Design review of a nanobody against deoxyuridine 5'-triphosphate nucleotidohydrolase

The starting design is a nanobody that sits against strands and loops of the target, deoxyuridine 5'-triphosphate nucleotidohydrolase, using all three CDRs and a little framework. Structures and outcomes here are computed from a model of the interface, not measured.

Target sequence: MPGNKDLRTLLKFTRLTDNAFPPVKGSDRAAGFDLKSAYDYKVPAKGKELVKTDLQIELPTGCYGRVAPRSGLAVKNFIDVGAGVIDEDYRGNVGVVLFNHSDQDFVVKKGDRIAQLICEVIFHPDLLEVENLTETKRANGGFGSTGTQ

Starting nanobody: QVQLVESGGGLVQPGGSLRLSCAASGSIFSEHIMGWYRQAPGKQRELVAHISSSEVPNYADSVKGRFTISRDNAKNTVYLQMNSLKPEDTAVYYCNEDGGYAGYSGGGPGDGYQSWGQGTQVTVSS

The predicted pose of the binder on its target:
Amino acid sequence: MPGNKDLRTLLKFTRLTDNAFPPVKGSDRAAGFDLKSAYDYKVPAKGKELVKTDLQIELPTGCYGRVAPRSGLAVKNFIDVGAGVIDEDYRGNVGVVLFNHSDQDFVVKKGDRIAQLICEVIFHPDLLEVENLTETKRANGGFGSTGTQ
Amino acid sequence: QVQLVESGGGLVQPGGSLRLSCAASGSIFSEHIMGWYRQAPGKQRELVAHISSSEVPNYADSVKGRFTISRDNAKNTVYLQMNSLKPEDTAVYYCNEDGGYAGYSGGGPGDGYQSWGQGTQVTVSS
């Protein structure tokens, strides 16, 4: 019976040190994998901190990796994620830049869930410079096409 | 480009002390994680200690209580005070600088990449 082939996309990872924690999905349909801190850190009030995961990853073909905030940390602790774009061919240690928009230092302990990793399919288009773009219905939403003649 | 220059290595008897220094140039030192790694002959390079931009230190279990990492952001220098040295601490010690963001975008060698010094030998023997 041939219908059991599951062409599941894999996110491959290695632990660069014994301090690393495997990525964790919070539920079967979660958008991303929770990333955990490999060490202790402090994100200063109104400041930022680079947090290492000690993970190396191999993204699925055609994906980039987006390091996104965890909603609870964003809402409750005003923790945001900076940078956050992992190219498909990146093989370095996955680092998470945390911004703290609050007036209080935010403590990170080893093993804390500090961000999520989402594998997002994208196009890799070639660039083409043109003189004019095609018209769309949206051009009528504020100002219509001016015409060309 | 970032350049890292280690100093302070040498030969010392068991129980002795050494202080390693690493001067960084061409970088935004105060925003980076600074670290010390070591590699003994025939072994893989391993983390000894690192210190975050907010000066939070982390240590390998094998050196806790004996080694202290610190940084002087005004001088772009990171230090490793090594006390109660053991023969097992014999290795080449490397200074490391890890950038202030993922640096994944663009794929260039400088973004998100670590910088390494040339290494300084520490030998602990009777």

Numbering is sequential along each chain, with no antibody scheme. In CDR1, Glu31 forms a salt bridge with target Lys48, and Ile33 rests on target Tyr41, Leu50 and Lys52. CDR2 follows target Tyr39 through Lys42, and its serines hydrogen-bond to target Glu49. CDR3 pairs Asp98 with target Lys52 and reaches target Asp87 and Val97. Each variant is built on, and compared with, the parent, meaning the best design so far.

The variant with I33N and G100A is predicted to bind about as well as the parent, here the starting design, and is set aside. Binder Asn33 trades the isoleucine's packing for a hydrogen bond to the backbone of target Leu50, while Ala100 makes no lasting contact. A large hydrophobic side chain at 33 appears dispensable.

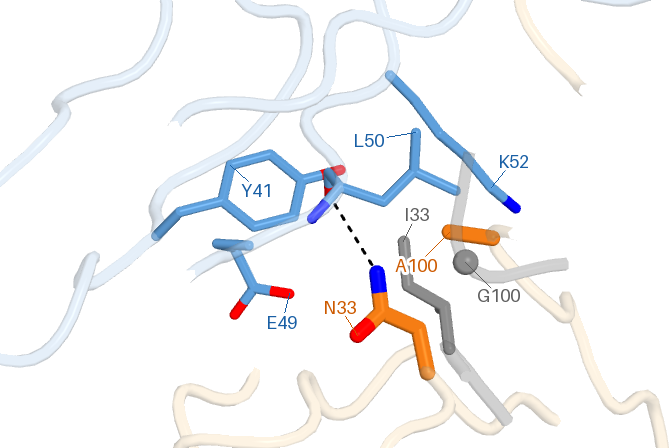
I33N and G100A near target Tyr41, Glu49, Leu50 and Lys52, with old side chains gray, new ones orange and target residues blue. The close-ups each come from a single predicted structure, whose polar contacts are dashed; the text counts only contacts that most of the models share.

Relative to the parent, I33S and A102G make a better predicted binder, and both carry forward. Binder Ser33 only grazes target Tyr41 and Leu50, but binder His50 now meets that tyrosine. Where binder Ala102 brushed the target, Gly102 forms a backbone-to-backbone hydrogen bond with target Asp87. Smaller residues may let the loops settle closer, though neither mutation can be credited alone.

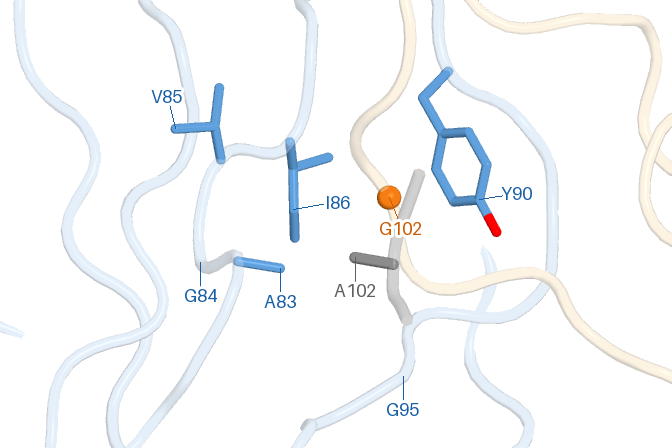
A102G beside target Val85, Ile86, Tyr90 and Gly95.

For V56I with Q114D, the forecast is better binding, and this variant becomes the parent. Binder Ile56 covers target Asp40 and Tyr41, as valine did. Binder Gln114 had no regular partner, whereas Asp114 forms a salt bridge with target Lys52. That charge pair is a plausible source of the gain, although binder Tyr113 also picks up a hydrogen bond to the backbone of target Arg91.

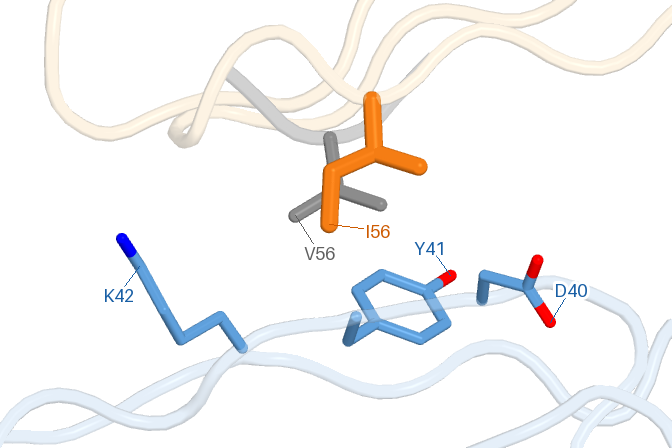
V56I beside target Asp40, Tyr41 and Lys42.

Introducing I56V and D98M is predicted to lower binding sharply. Binder Val56 keeps the isoleucine's contacts. Binder Met98 lies against target Tyr39 and Lys52, where the aspartate touched Leu50, and the salt bridge from binder Asp114 disappears. Removing an acid near the target lysine probably costs more than the new packing returns.

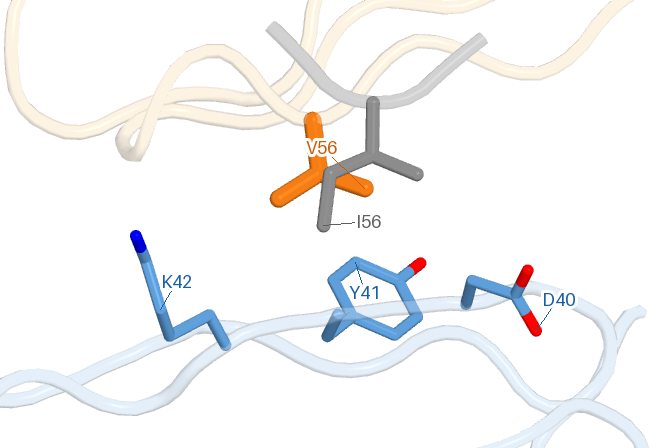
I56V beside target Asp40, Tyr41 and Lys42.

The variant with D98L and S105R is expected to bind far less tightly than the parent. Binder Leu98 leans on target Lys52 but cannot complement its charge, and Arg105 gives up the serine's contact with target Val85. Both mutations make CDR3 more positive, which may suit it poorly near that lysine.

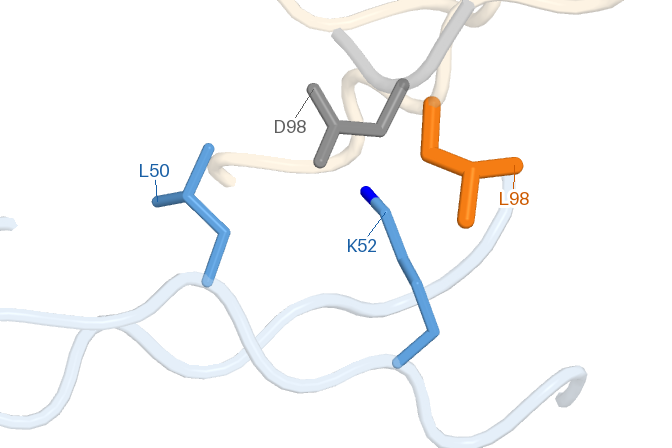
D98L beside target Leu50 and Lys52.

If G103Y and Y113L are made, binding is expected to be much poorer. Binder Tyr103 gains contact with target Tyr90 and a hydrogen bond to the Gly95 backbone, where glycine only skimmed the surface. Binder Leu113, however, loses the tyrosine's hydrogen bond to target Arg91 and most of its contact with Tyr90 and Gly92. The new ring apparently cannot replace the old one, and may itself strain the loop.

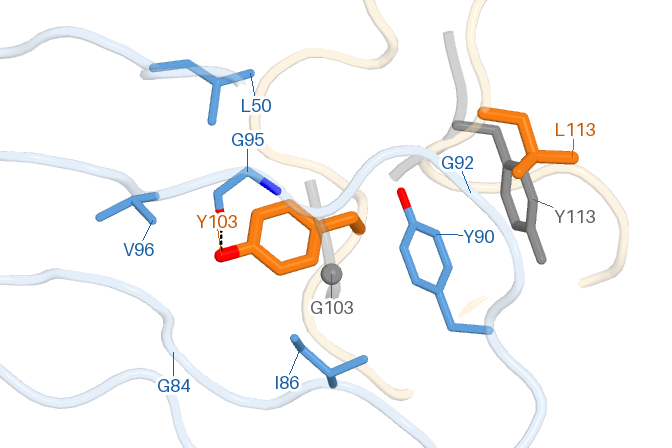
G103Y and Y113L near target Ile86, Tyr90, Gly92 and Gly95.

The variant with S54Q and G99S is predicted to bind better and takes over as the parent. Binder Gln54 gives up the serine's hydrogen bond to the target Lys42 backbone, but its longer side chain spans both Lys42 and Pro44. Binder Ser99 only brushes target Leu50, as glycine did, while neighboring Gly100 gains a backbone hydrogen bond to target Lys52. Either change could account for the improvement.

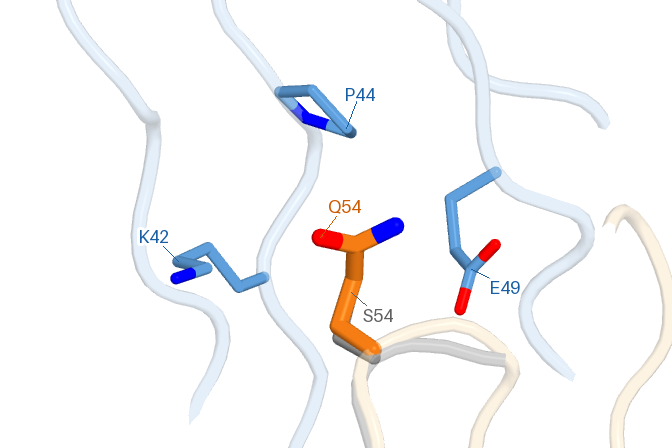
S54Q near target Lys42, Pro44 and Glu49.

Compared with this parent, I56T and D98Q make a poorer predicted binder. The smaller, more polar binder Thr56 keeps target Asp40 but loses Tyr41 and Lys42, both of which isoleucine reaches in the parent. Binder Gln98 still touches target Lys52, without the aspartate's charge. Lost packing and lost charge may both contribute.

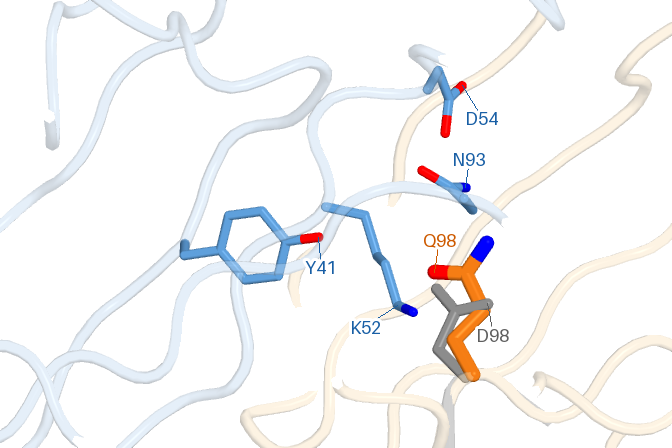
D98Q near target Tyr41, Lys52, Asp54 and Asn93.

For S52V with S53Q, the predicted result is much worse binding. Binder Val52 stays against target Tyr41, but Gln53 loses the serine's hydrogen bond to target Glu49. Binder His50, Gly100 and Tyr101 also shed contacts, while others form elsewhere. This part of CDR2 may have little room for larger side chains.

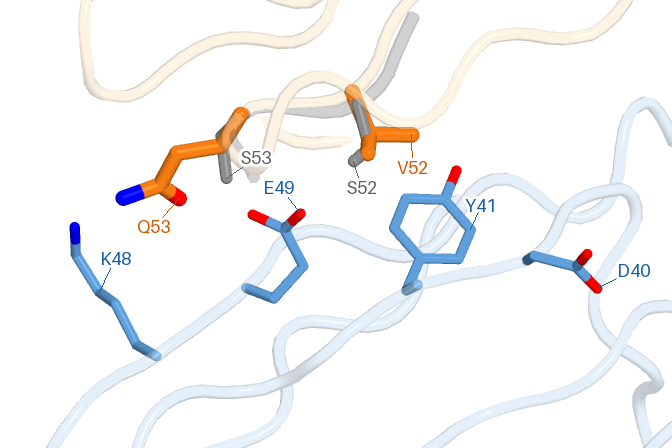
S52V and S53Q near target Asp40, Tyr41, Lys48 and Glu49.

Introducing S53K and G100V is expected to weaken binding greatly. Binder Lys53 trades the hydrogen bond with target Glu49 for one to the Lys48 backbone, bringing two positive charges close together. Binder Val100 loses the glycine's backbone bond to target Lys52. Charge repulsion and a disturbed CDR3 are both credible causes.

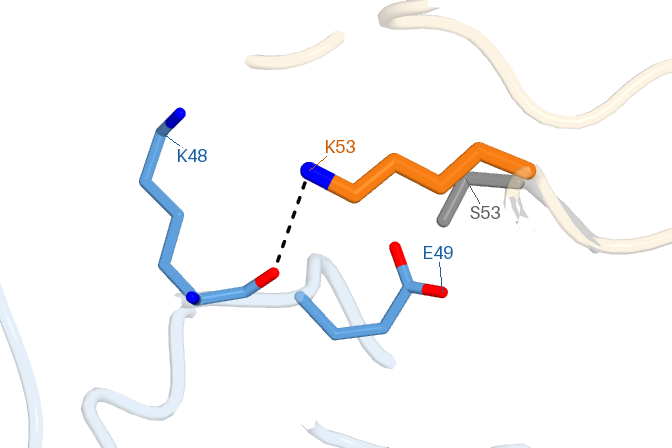
S53K beside target Lys48 and Glu49.

The variant with Q54T and G102A is predicted to bind less tightly than the parent. The shorter binder Thr54 hardly reaches target Lys42 and Pro44. Binder Ala102, like the glycine in this parent, makes only light contacts around target Val85 and Gly95, but neighboring Tyr101 leaves target Val97. The added methyl group may nudge the loop out of place.

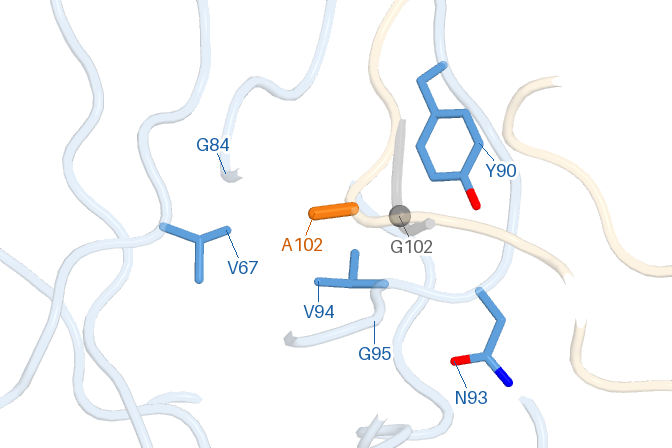
G102A near target Val67, Gly84, Tyr90 and Gly95.

With G103V and Y113R, binding is predicted to be poorer. Binder Val103 skims much the same surface as glycine, while Arg113 abandons the tyrosine's site at target Tyr90, Arg91 and Gly92. Binder Tyr104 takes up some of those contacts, apparently without making up the loss.

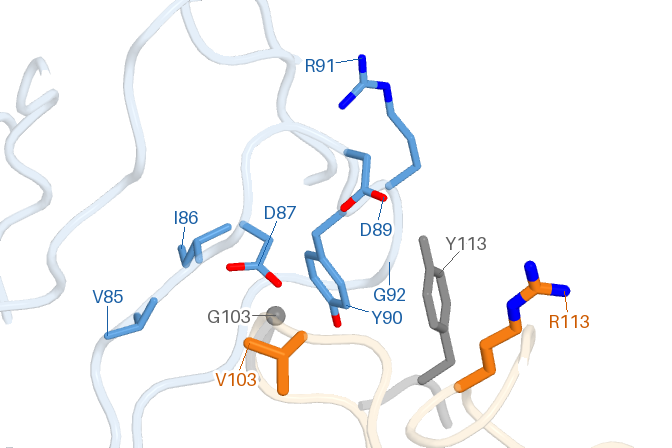
G103V and Y113R near target Asp87, Tyr90, Arg91 and Gly92.

The variant with Q54W and G103V is predicted to bind far worse. Binder Trp54 covers target Lys42 and Pro44 as glutamine did, and Val103 now sits more firmly against target Gly84, Val85 and Ile86. The contacts do not explain the drop.

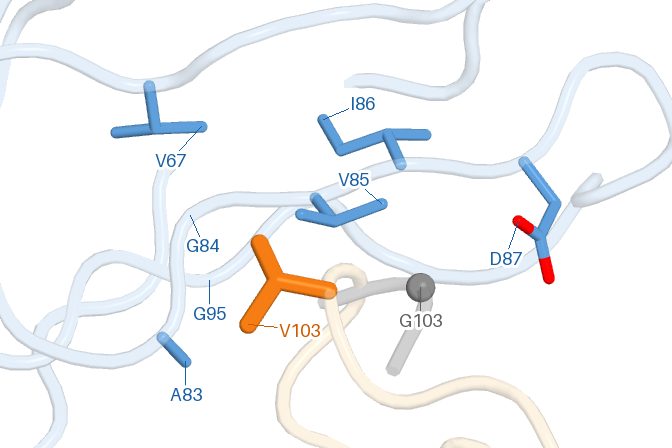
G103V near target Gly84, Val85, Ile86 and Asp87.

Relative to the parent, S53R and D98G make a weaker predicted binder. Binder Arg53 replaces the serine's hydrogen bond with a salt bridge to target Glu49, but also lies near the like charge of target Lys48. Binder Gly98 takes the acid away from target Lys52, and binder Gln54, Ile56 and Tyr101 each lose some packing. The new salt bridge seems too little to offset these costs.

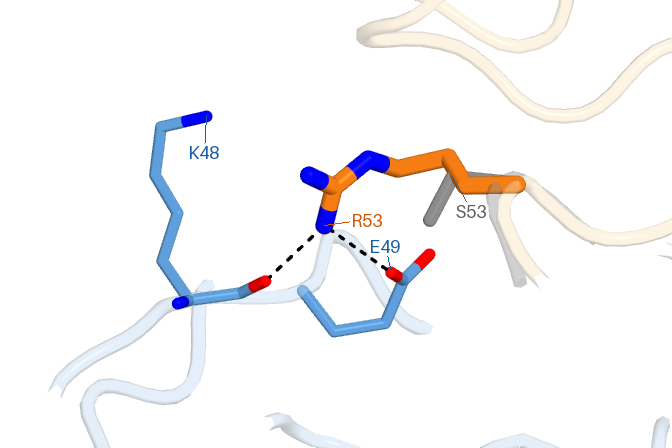
S53R beside target Lys48 and Glu49.

For G103V with Y113I, the prediction is worse binding. Binder Val103 touches the target only lightly, and Ile113 keeps none of the tyrosine's contacts. Hydrophobic bulk alone seems no substitute for a ring with a hydroxyl, though the valine may share the blame.

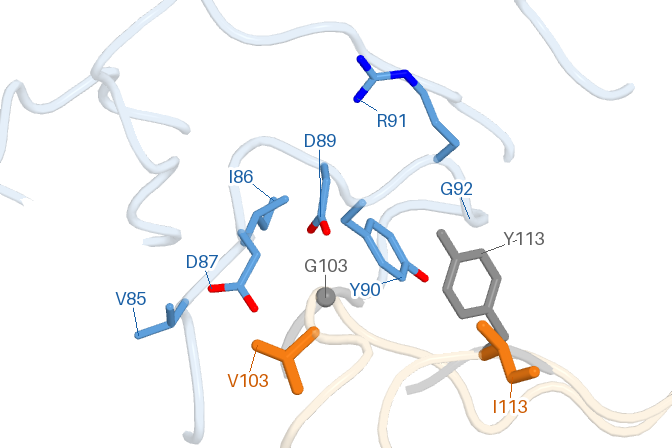
G103V and Y113I near target Asp87, Tyr90, Arg91 and Gly92.

Introducing S53L and Y101H is predicted to reduce binding steeply. Binder Leu53 has no hydroxyl to offer target Glu49. The smaller, more polar binder His101 no longer settles on target Leu50 and Val97, a hydrophobic patch that suits the tyrosine ring. Each mutation removes an interaction with little in return.

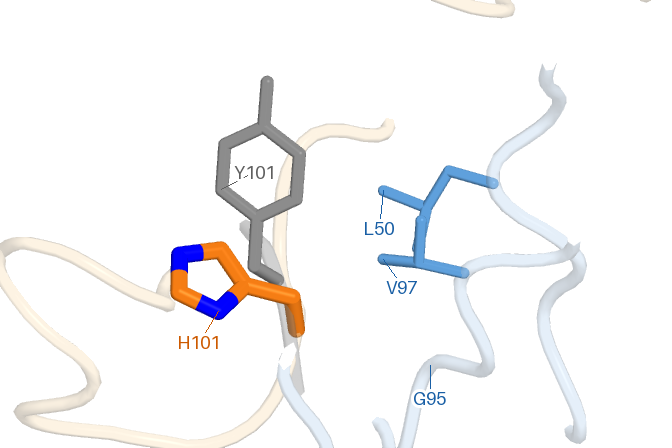
Y101H near target Leu50, Gly95 and Val97.

The variant with I56Q and N58I is expected to bind far more weakly than the parent. The model cannot place it reliably, so its contacts are unknown. In the parent, binder Ile56 lies along target Asp40 to Lys42, while Asn58 hydrogen-bonds to target Asn19 and rests on Tyr39. Swapping their hydrophobic and polar characters may undo that fit.

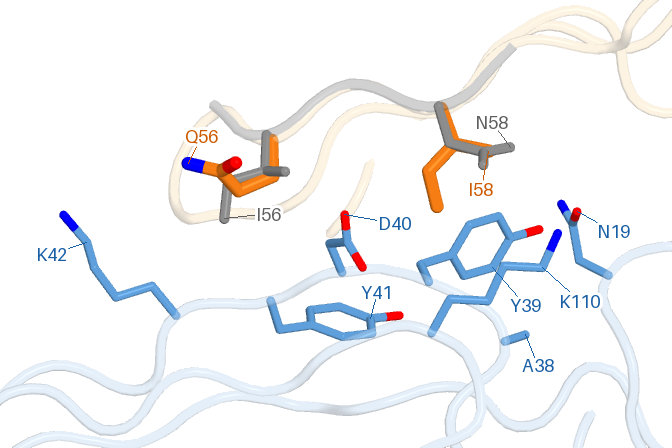
I56Q and N58I laid onto the parent's pose, near target Asn19, Tyr39, Asp40, Tyr41 and Lys42.

If N58G and G102L are made, binding is expected to be much poorer. Binder Gly58 loses the bond to target Asn19 and most of its contact with Tyr39, and binder Leu102 only grazes target Tyr90. The nanobody shifts on the target, and its Glu31 loses the salt bridge to target Lys48. A missing CDR2 anchor, crowding in CDR3 or both could drive the move.

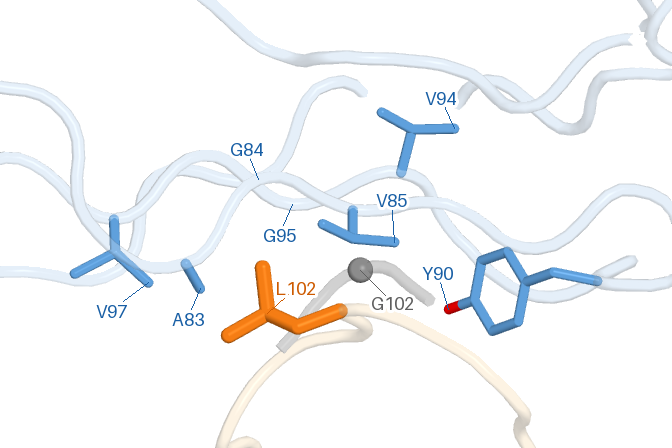
G102L near target Val85, Tyr90, Val94 and Gly95.

The best design overall carries I33S, S54Q, V56I, G99S, A102G and Q114D. It is predicted to bind far better than the starting design, with a confidently modelled interface.

Final nanobody: QVQLVESGGGLVQPGGSLRLSCAASGSIFSEHSMGWYRQAPGKQRELVAHISSQEIPNYADSVKGRFTISRDNAKNTVYLQMNSLKPEDTAVYYCNEDSGYGGYSGGGPGDGYDSWGQGTQVTVSS

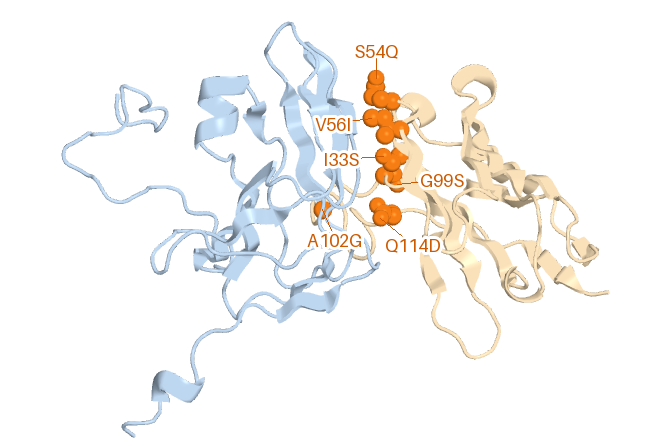
The final complex, with the target pale blue, the binder pale orange and side chains that differ from the start shown as orange spheres.

Because every mutation comes paired with another, preferences at single positions remain inferences. Around the target's lysines, the predictions favor acids: binder Asp98 and Asp114 near Lys52, with Glu31, never varied, opposite Lys48. Along CDR2 they favor a small hydroxyl at binder 53 for target Glu49, glutamine at 54 across target Lys42 and Pro44, a branched hydrophobic residue at 56 against target Tyr41, and asparagine at 58 for target Asn19 and Tyr39. Binder Leu47, His50 and Ser52 complete the cover over target Tyr39 and Tyr41, and a small residue suffices at 33.

In CDR3, the predictions favor tyrosine at binder 101, on target Leu50 and Val97, and at 113, against target Tyr90 and the Arg91 backbone. They also favor glycine at 102 and 103, and Gly100 offers a backbone bond to target Lys52. They argue against neutralizing Asp98, putting a large or positive side chain at 53, replacing either of those tyrosines, and adding bulk at 102 or 103, even where it makes new contacts.